Client: A histidine on one of the target's strands catches my eye. The target is a VOC domain-containing protein from Alphaproteobacteria, possibly just one domain of it, and I have a 70-residue minibinder.

Target sequence: MPWFEIYVEDMKRARKFYEGLLGVELNLEDMPGGEMEMYLFPGEMSLPRAAGALIKHPMRKPNEQGHLLYFSVPDCATTAEWAAEAGVPVFVEKQSIGEHGFIAIIGDSEGNAVGLHSWV

Starting binder: SNVIVIEIDKDGEPKAHYYFDENLSEKKKKKYRKYGEKLVKEYRKYEKEFKEYYKKYPDERPPFIFTVPN

This is the structural model for those sequences.
């Protein structure tokens, strides 16, 4: 899985959202040059696990990443409920994708759309 | 929602699966099946890496999911 990027307007707000949504801790990546802020999702850079980051850059805006990114969660309905209570829209409620489990689609704190996947 | 799922089997071979809404046109189904074939070709480039990874972590095979519009 390739490297993914999520562009954000407010890094503090975005970190709080994704750390709560996924139950993870994001880590500051030290960026020489000072023009952007970057926080890494936990994971390995090698396939099949992807690594990715929240990025605040003056020339990048939310939704510039092109296609919908899917995060694996224990139960996408439960995660979508947490997101709704946090004040973001739920665009697609838990939907079966047959033998490959379930998906949901939510907004994030920054106006991005993100996908959720679970086996149950 | 309309999705293409790329599943990587234990040998690292990618396979496409298609989950389309009832109202998706046949023209778009054909377009998205072609897109799924392109995705399979891209993921096949990593067949060896996937196979080696699944030897170490045999229970970690999440699908790759691609949403496509109506």
């Amino acid at each position: 899985m390739p490297w993914f990027e999520i562009y954000v307007e407010d890094m503090k707000r975005a970190r709080k959202f994704y750390e709560g949504l996924l139950g993870v801790e994001l880590n500051l990546e030290d960026m020489p040059g000072g023009e952007m802020e970057m926080y890494l999702f936990p994971g390995e850079m090698s396939l099949p696990r992807a690594a990715g980051a929240l990025i605040k850059h003056p020339m990048r805006k939310p939704n510039e990443q092109g296609h919908l990114l899917y995060f694996s969660v224990p139960d996408c309905a439960t995660t979508a409920e947490w997101a709704a209570e946090a004040g973001v829209p739920v665009f697609v409620e838990k939907q079966s994708i047959g033998e490959h489990g379930f998906i949901a689609i939510i907004g994030d704190s920054e106006g991005n759309a993100v996908g959720l996947h679970s086996w149950v | 929602s309309n999705v293409i799922v790329i599943e990587i089997d234990k040998d690292g071979e990618p396979k496409a699966h298609y989950y389309f809404d009832e109202n998706l046109s046949e023209k778009k189904k054909k377009k998205y099946r072609k897109y799924g074939e392109k995705l399979v070709k891209e993921y096949r480039k990593y067949e060896k890496e996937f196979k080696e990874y699944y030897k170490k972590y045999p229970d970690e095979r999440p699908p790759f999911i691609f949403t496509v519009p109506n």

Consultant: That is the target's H100, which the binder's V5, H17 and Y19 all touch. The structures and binding effects here are computed estimates that experiments would have to confirm.

Client: Does the binder replacement V5L help, hurt or do neither?

Consultant: It is predicted to hurt. V5, on the binder's first strand, rests against the target's H100. With leucine, the complex cannot be modelled reliably. The longer side chain may crowd the histidine in this setting, but that is an inference.

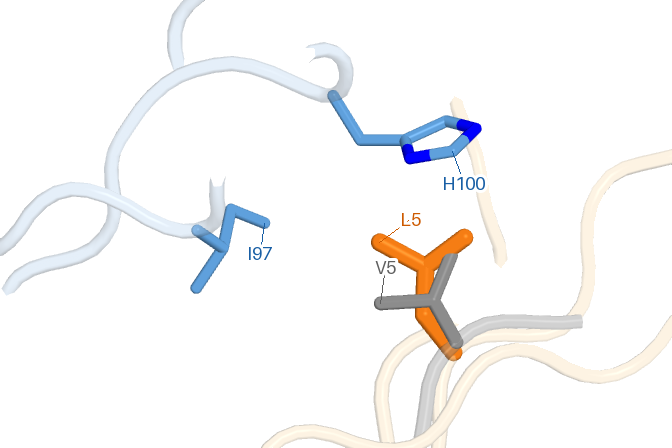
V5L near the target's I97 and H100, with the old side chain gray, the new one orange and target residues blue. Each close-up shows one of several predicted models, with close polar atoms joined by dashes; the discussion ignores those that don't recur across predictions.

Client: Should I worry about V5R?

Consultant: Yes, binding is predicted to worsen. A compact nonpolar contact with the target's H100 gives way to a long, charged side chain that is probably hard to accommodate. No dependable binding arrangement emerges.

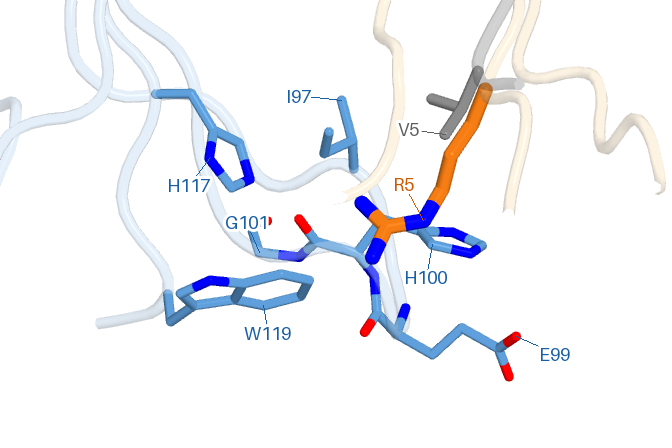
V5R laid onto the earlier design's pose, near the target's I97, E99, H100, H117 and W119.

Client: Is I65E worth pursuing?

Consultant: No, it is expected to bind worse. I65, on the binder's third strand, lies against the target's Y70 and H117. The new design's placement is uncertain, but covering a carboxylate with those rings would plausibly cost it favorable contact with water.

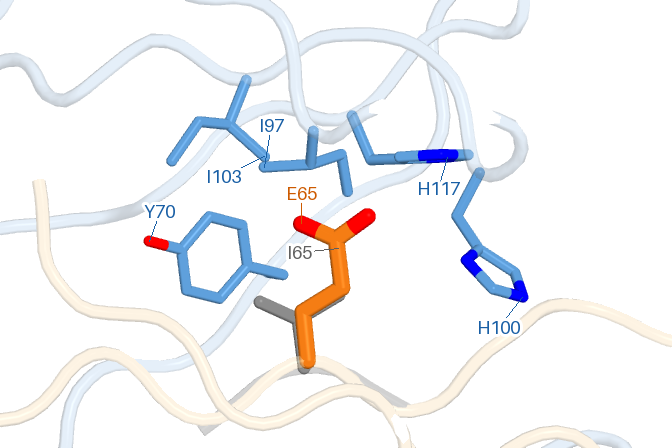
I65E laid onto the earlier design's pose, near the target's Y70, I97, I103 and H117.

Client: Is E7R+Y19L+Y46W+Y54L a stronger binder?

Consultant: No, it is predicted to be weaker, with no trustworthy docking. Arginine removes the like-charge pairing of the binder's E7 with the target's E99. However, leucine cannot make Y19's hydrogen bonds to the target's H100 and I97 backbone. In the binder's helix, Y54 was touching the target's P48, while Y46 had no steady partner. No single replacement can be blamed.

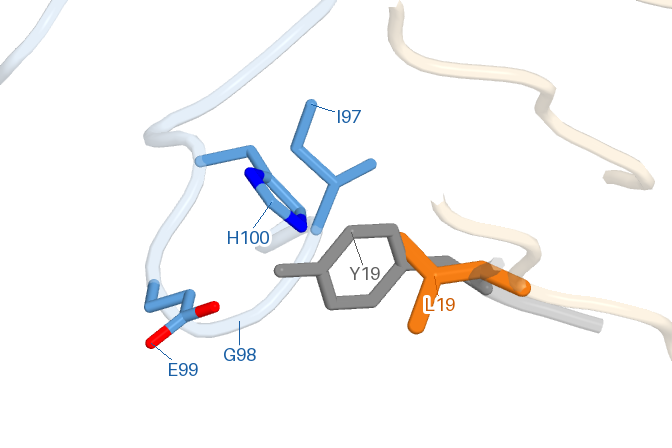
Y19L beside the target's I97, G98, E99 and H100.

Client: Would you label S1G+E7D+E42I+P63L beneficial, detrimental or neutral?

Consultant: Detrimental, by prediction. The binder's S1 was hydrogen bonding to the target's Q95 through backbone, and its P63 sat against the target's H117 and W119. Aspartate keeps the negative charge at position 7, and E42 had no regular contact. The new complex is too uncertain to reveal a cause.

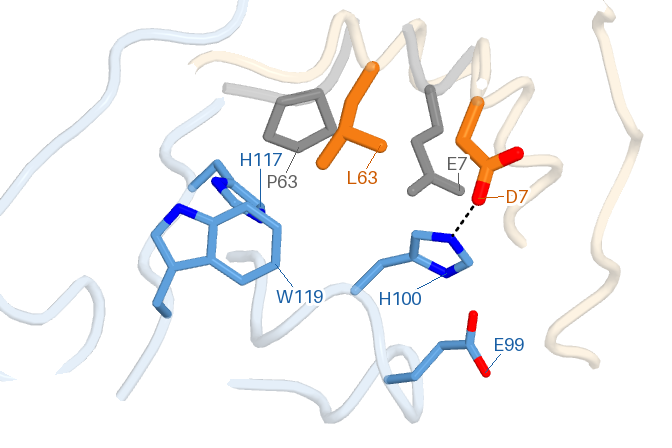
P63L and E7D with the target's E99, H100, H117 and W119.

Client: How do you rate F50L?

Consultant: Neutral in the predictions. Phenylalanine and leucine both reach from the binder's helix to the target's P48, so this nonpolar contact seems not to need a ring.

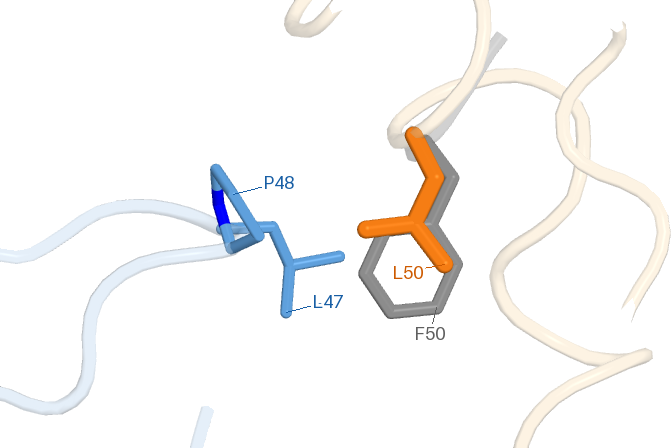
F50L next to the target's L47 and P48.

Client: Is V5L+H17F+Y19L+P62V cause for concern?

Consultant: No, predicted binding hardly changes. The binder's L5 and F17 both touch the target's H100. L19 still meets the target's I97 but lacks the tyrosine's hydrogen bonds, and V62 only grazes the target. Elsewhere, the binder's Y35 gains a hydrogen bond to the target's H67, while its P63 leaves the target's H117. Gains may offset losses, and leucine at position 5 is evidently tolerable in this company.

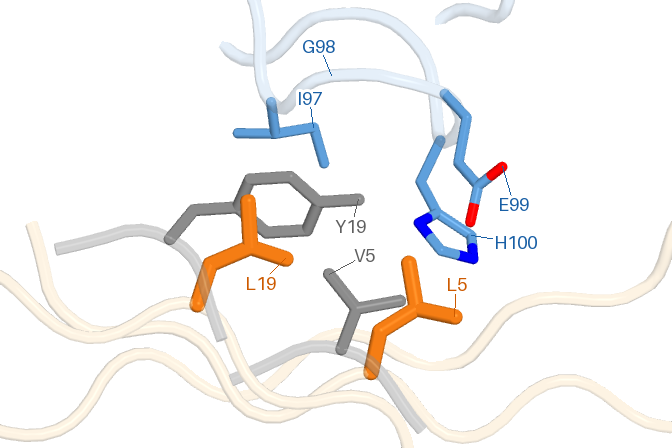
Y19L and V5L with the target's I97, G98, E99 and H100.

Client: Is R33I worth taking further?

Consultant: Not for binding, which is modelled as about the same. Neither side chain at this helix position keeps contact with the target. The starting binder remains the best design so far.

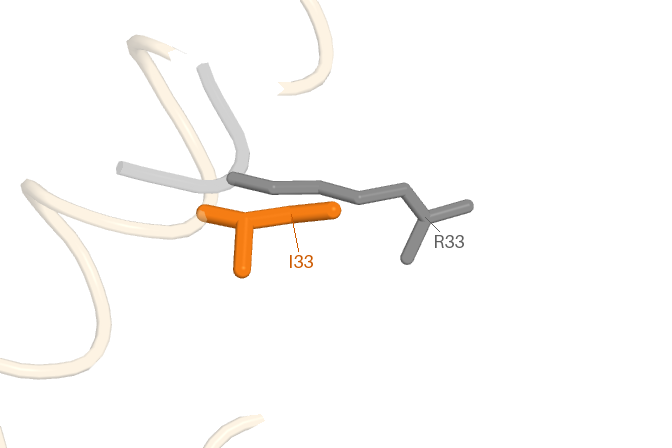
R33I, with no target residue close enough to be drawn.

Client: Does H17F alone bind more strongly?

Consultant: Yes, it is predicted to, and it becomes the best design so far. Both rings reach from the binder's second strand to the target's H100. Phenylalanine is larger and less polar, so it probably covers the histidine with less cost in shedding water. The gain comes despite the binder's Y54 leaving the target's P48.

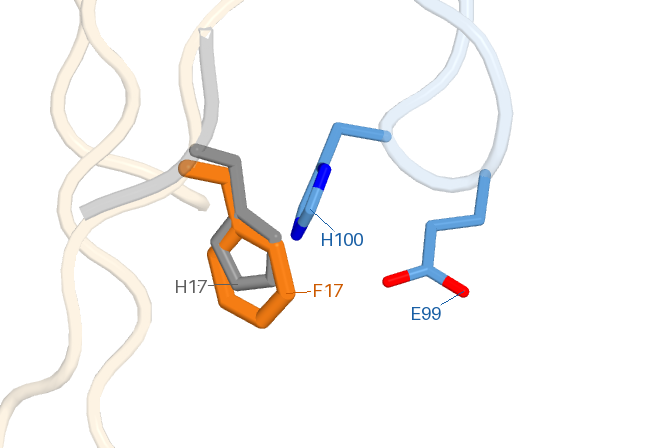
H17F beside the target's E99 and H100.

Client: Building on that, which label fits P62L?

Consultant: Beneficial, as computed, so it carries forward. Proline on the binder's third strand only brushed the target's S72 and W119, whereas leucine settles against the target's P48. The binder's Y57 now hydrogen bonds to the target's E44, and its R61 engages the target's E99 backbone and W119. Contacts with the target's H117 and L68 are lost from binder positions 63 and 67, so the benefit may reflect a wider resettling.

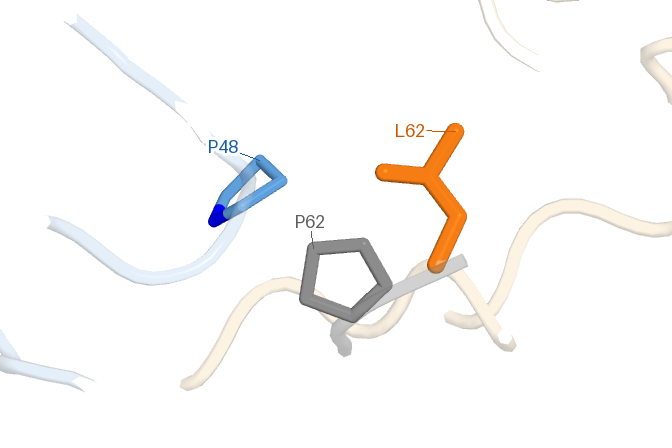
P62L near the target's P48, with the old binder laid onto the new pose.

Client: Does V5Y help or hurt, or is it neutral?

Consultant: It is predicted to hurt badly. Tyrosine retains valine's contact with the target's H100 and reaches its I97 too. Yet the binder's E7 loses a hydrogen bond to H100, and its R61 loses one to the target's E99 backbone. The bulky ring appears to disturb its neighbors.

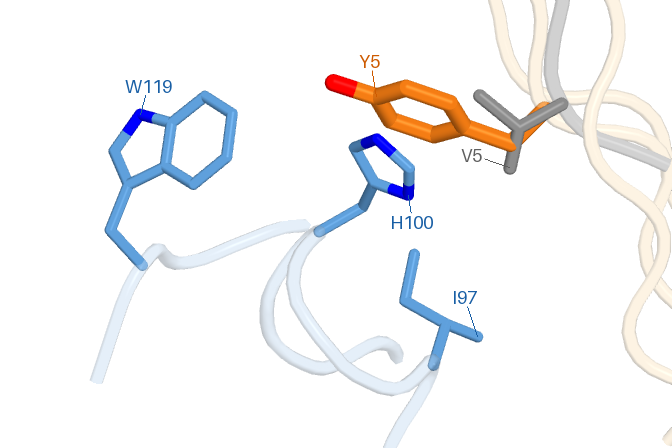
V5Y among the target's I97, H100 and W119.

Client: Should F17V+R61D+L62A+P63W worry me?

Consultant: Yes, expect weaker binding in the model. V17 still touches the target's H100, but D61 forfeits arginine's salt bridge and backbone hydrogen bond with the target's E99, and A62 scarcely reaches the target's P48. W63 spreads over the target's H100, H117 and W119, while the binder's I65 loses the target's L47 and H117. Any of these could contribute.

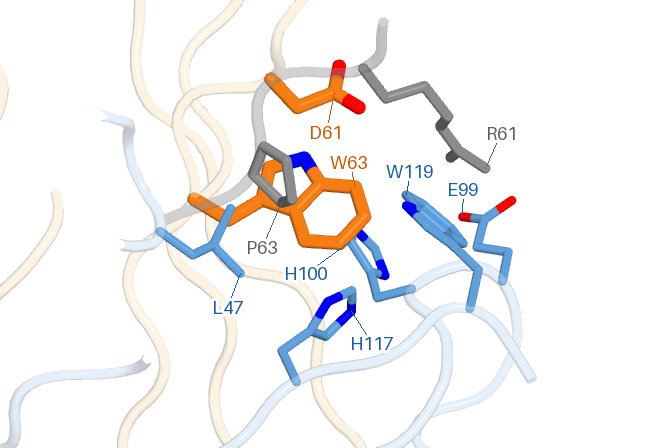
P63W and R61D with the target's L47, E99, H100, H117 and W119.

Client: Is P63W worth pursuing by itself?

Consultant: No, its predicted binding is far worse than that of the best design so far. Tryptophan keeps proline's contacts with the target's L47 and W119 and adds H100 and H117. However, the binder's Y57 loses its hydrogen bond to the target's E44, and its Y53 and E7 slip off the target's R49 and H100, respectively. The double ring may be too large to seat without shifting the binder.

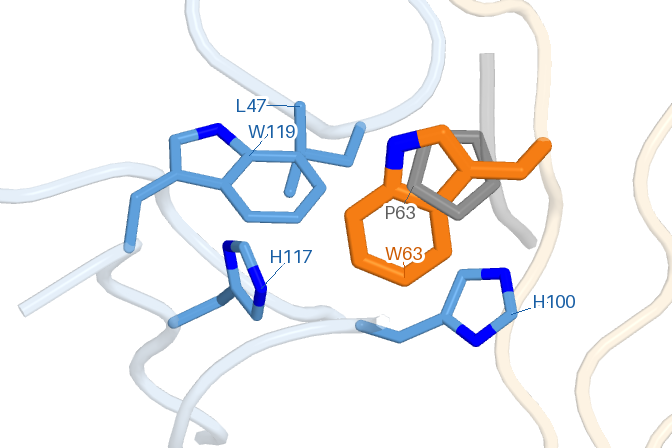
P63W among the target's L47, H100, H117 and W119.

Client: Does P63F make a stronger binder?

Consultant: Yes, stronger by prediction, and it is now the best design so far. Phenylalanine reaches the same target residues as tryptophan: L47, H100, H117 and W119. This time the binder's Y57 keeps its hydrogen bond, its R61 gains one to the target's H100, and its Y53 gains one to the target's R49 backbone. A few nonpolar contacts go, but a single ring seems to fit this largely aromatic hollow.

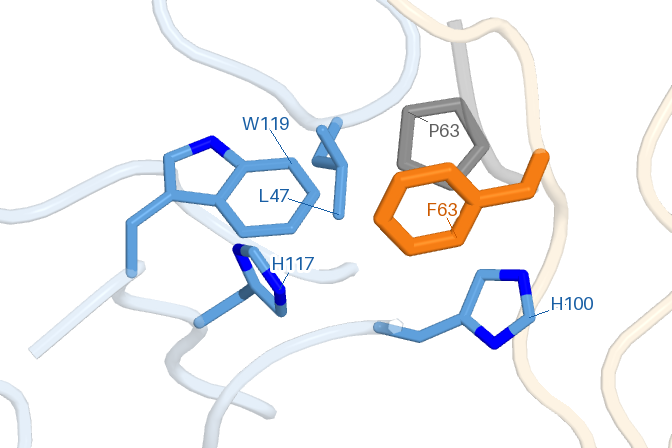
P63F among the target's L47, H100, H117 and W119.

Client: Is K30E beneficial, detrimental or neutral?

Consultant: Neutral, as modelled, so it is not kept. The charge reverses at a helix position with no lasting target contact. The binder's Y53 picks up the target's M1, without evident benefit.

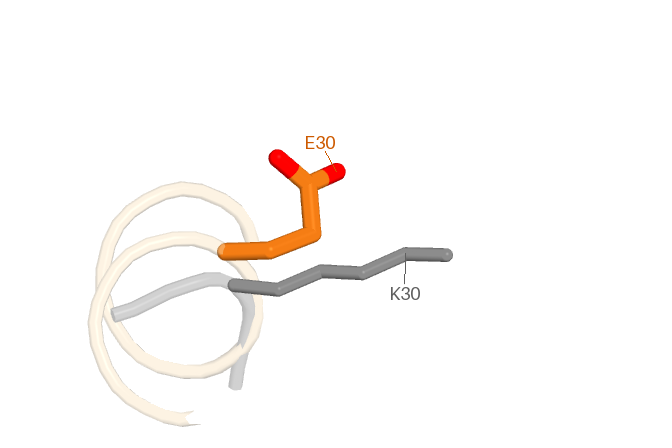
K30E, with no target residue near enough to show.

Client: How would you rate K30E+V40L+Y46D+T67P?

Consultant: It is predicted to help, and all four are kept. Binder positions 30, 40 and 46 lack steady target contacts before and after. At position 67, threonine only skimmed the target's Y70 and I105, while proline's nonpolar ring nestles against I105. The binder's Y53 and F64 also gain the target's M1. Proline is a plausible contributor, but its effect is not isolated.

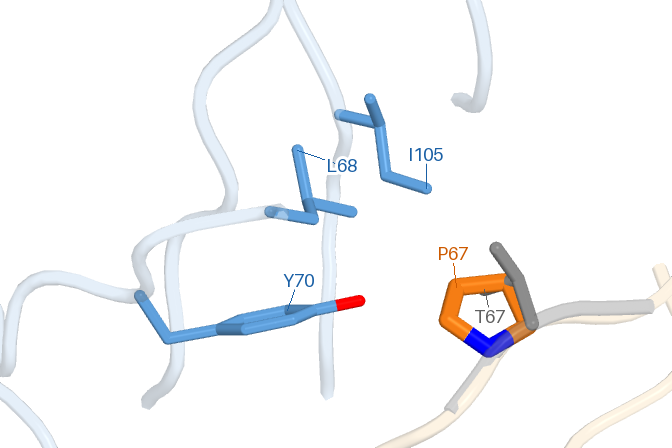
T67P near the target's L68, Y70 and I105.

Client: Which design is best overall?

Consultant: H17F+K30E+V40L+Y46D+P62L+P63F+T67P. It is predicted to bind far better than the starting binder, and its interface is modelled with confidence.

Final binder: SNVIVIEIDKDGEPKAFYYFDENLSEKKKEKYRKYGEKLLKEYRKDEKEFKEYYKKYPDERLFFIFPVPN

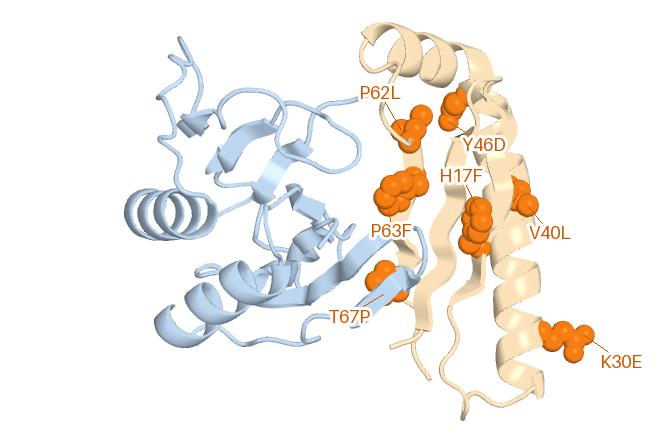
The final complex, with the target pale blue, the binder pale orange and side chains that differ from the start as orange spheres.

Client: So what does this target want from a binder?

Consultant: The predictions favor closely fitted nonpolar side chains around the target's H100: a small valine at binder position 5 and phenylalanines at 17 and 63, the latter also meeting the target's L47, H117 and W119. They favor leucine at 62 against the target's P48, and isoleucine at 65 against its Y70, I97, I103 and H117. Proline at 67 may help by covering the target's I105.

Polar links surround that core, though none is tested alone: the binder's Y19 to the target's I97 backbone and H100, its R61 to the target's E99, and its Y57 to the target's E44.

The predictions argue against long or bulky side chains at binder position 5, tryptophan at 63 and a negative charge at 65. Touching more of the target is not enough when a side chain appears to unseat its neighbors.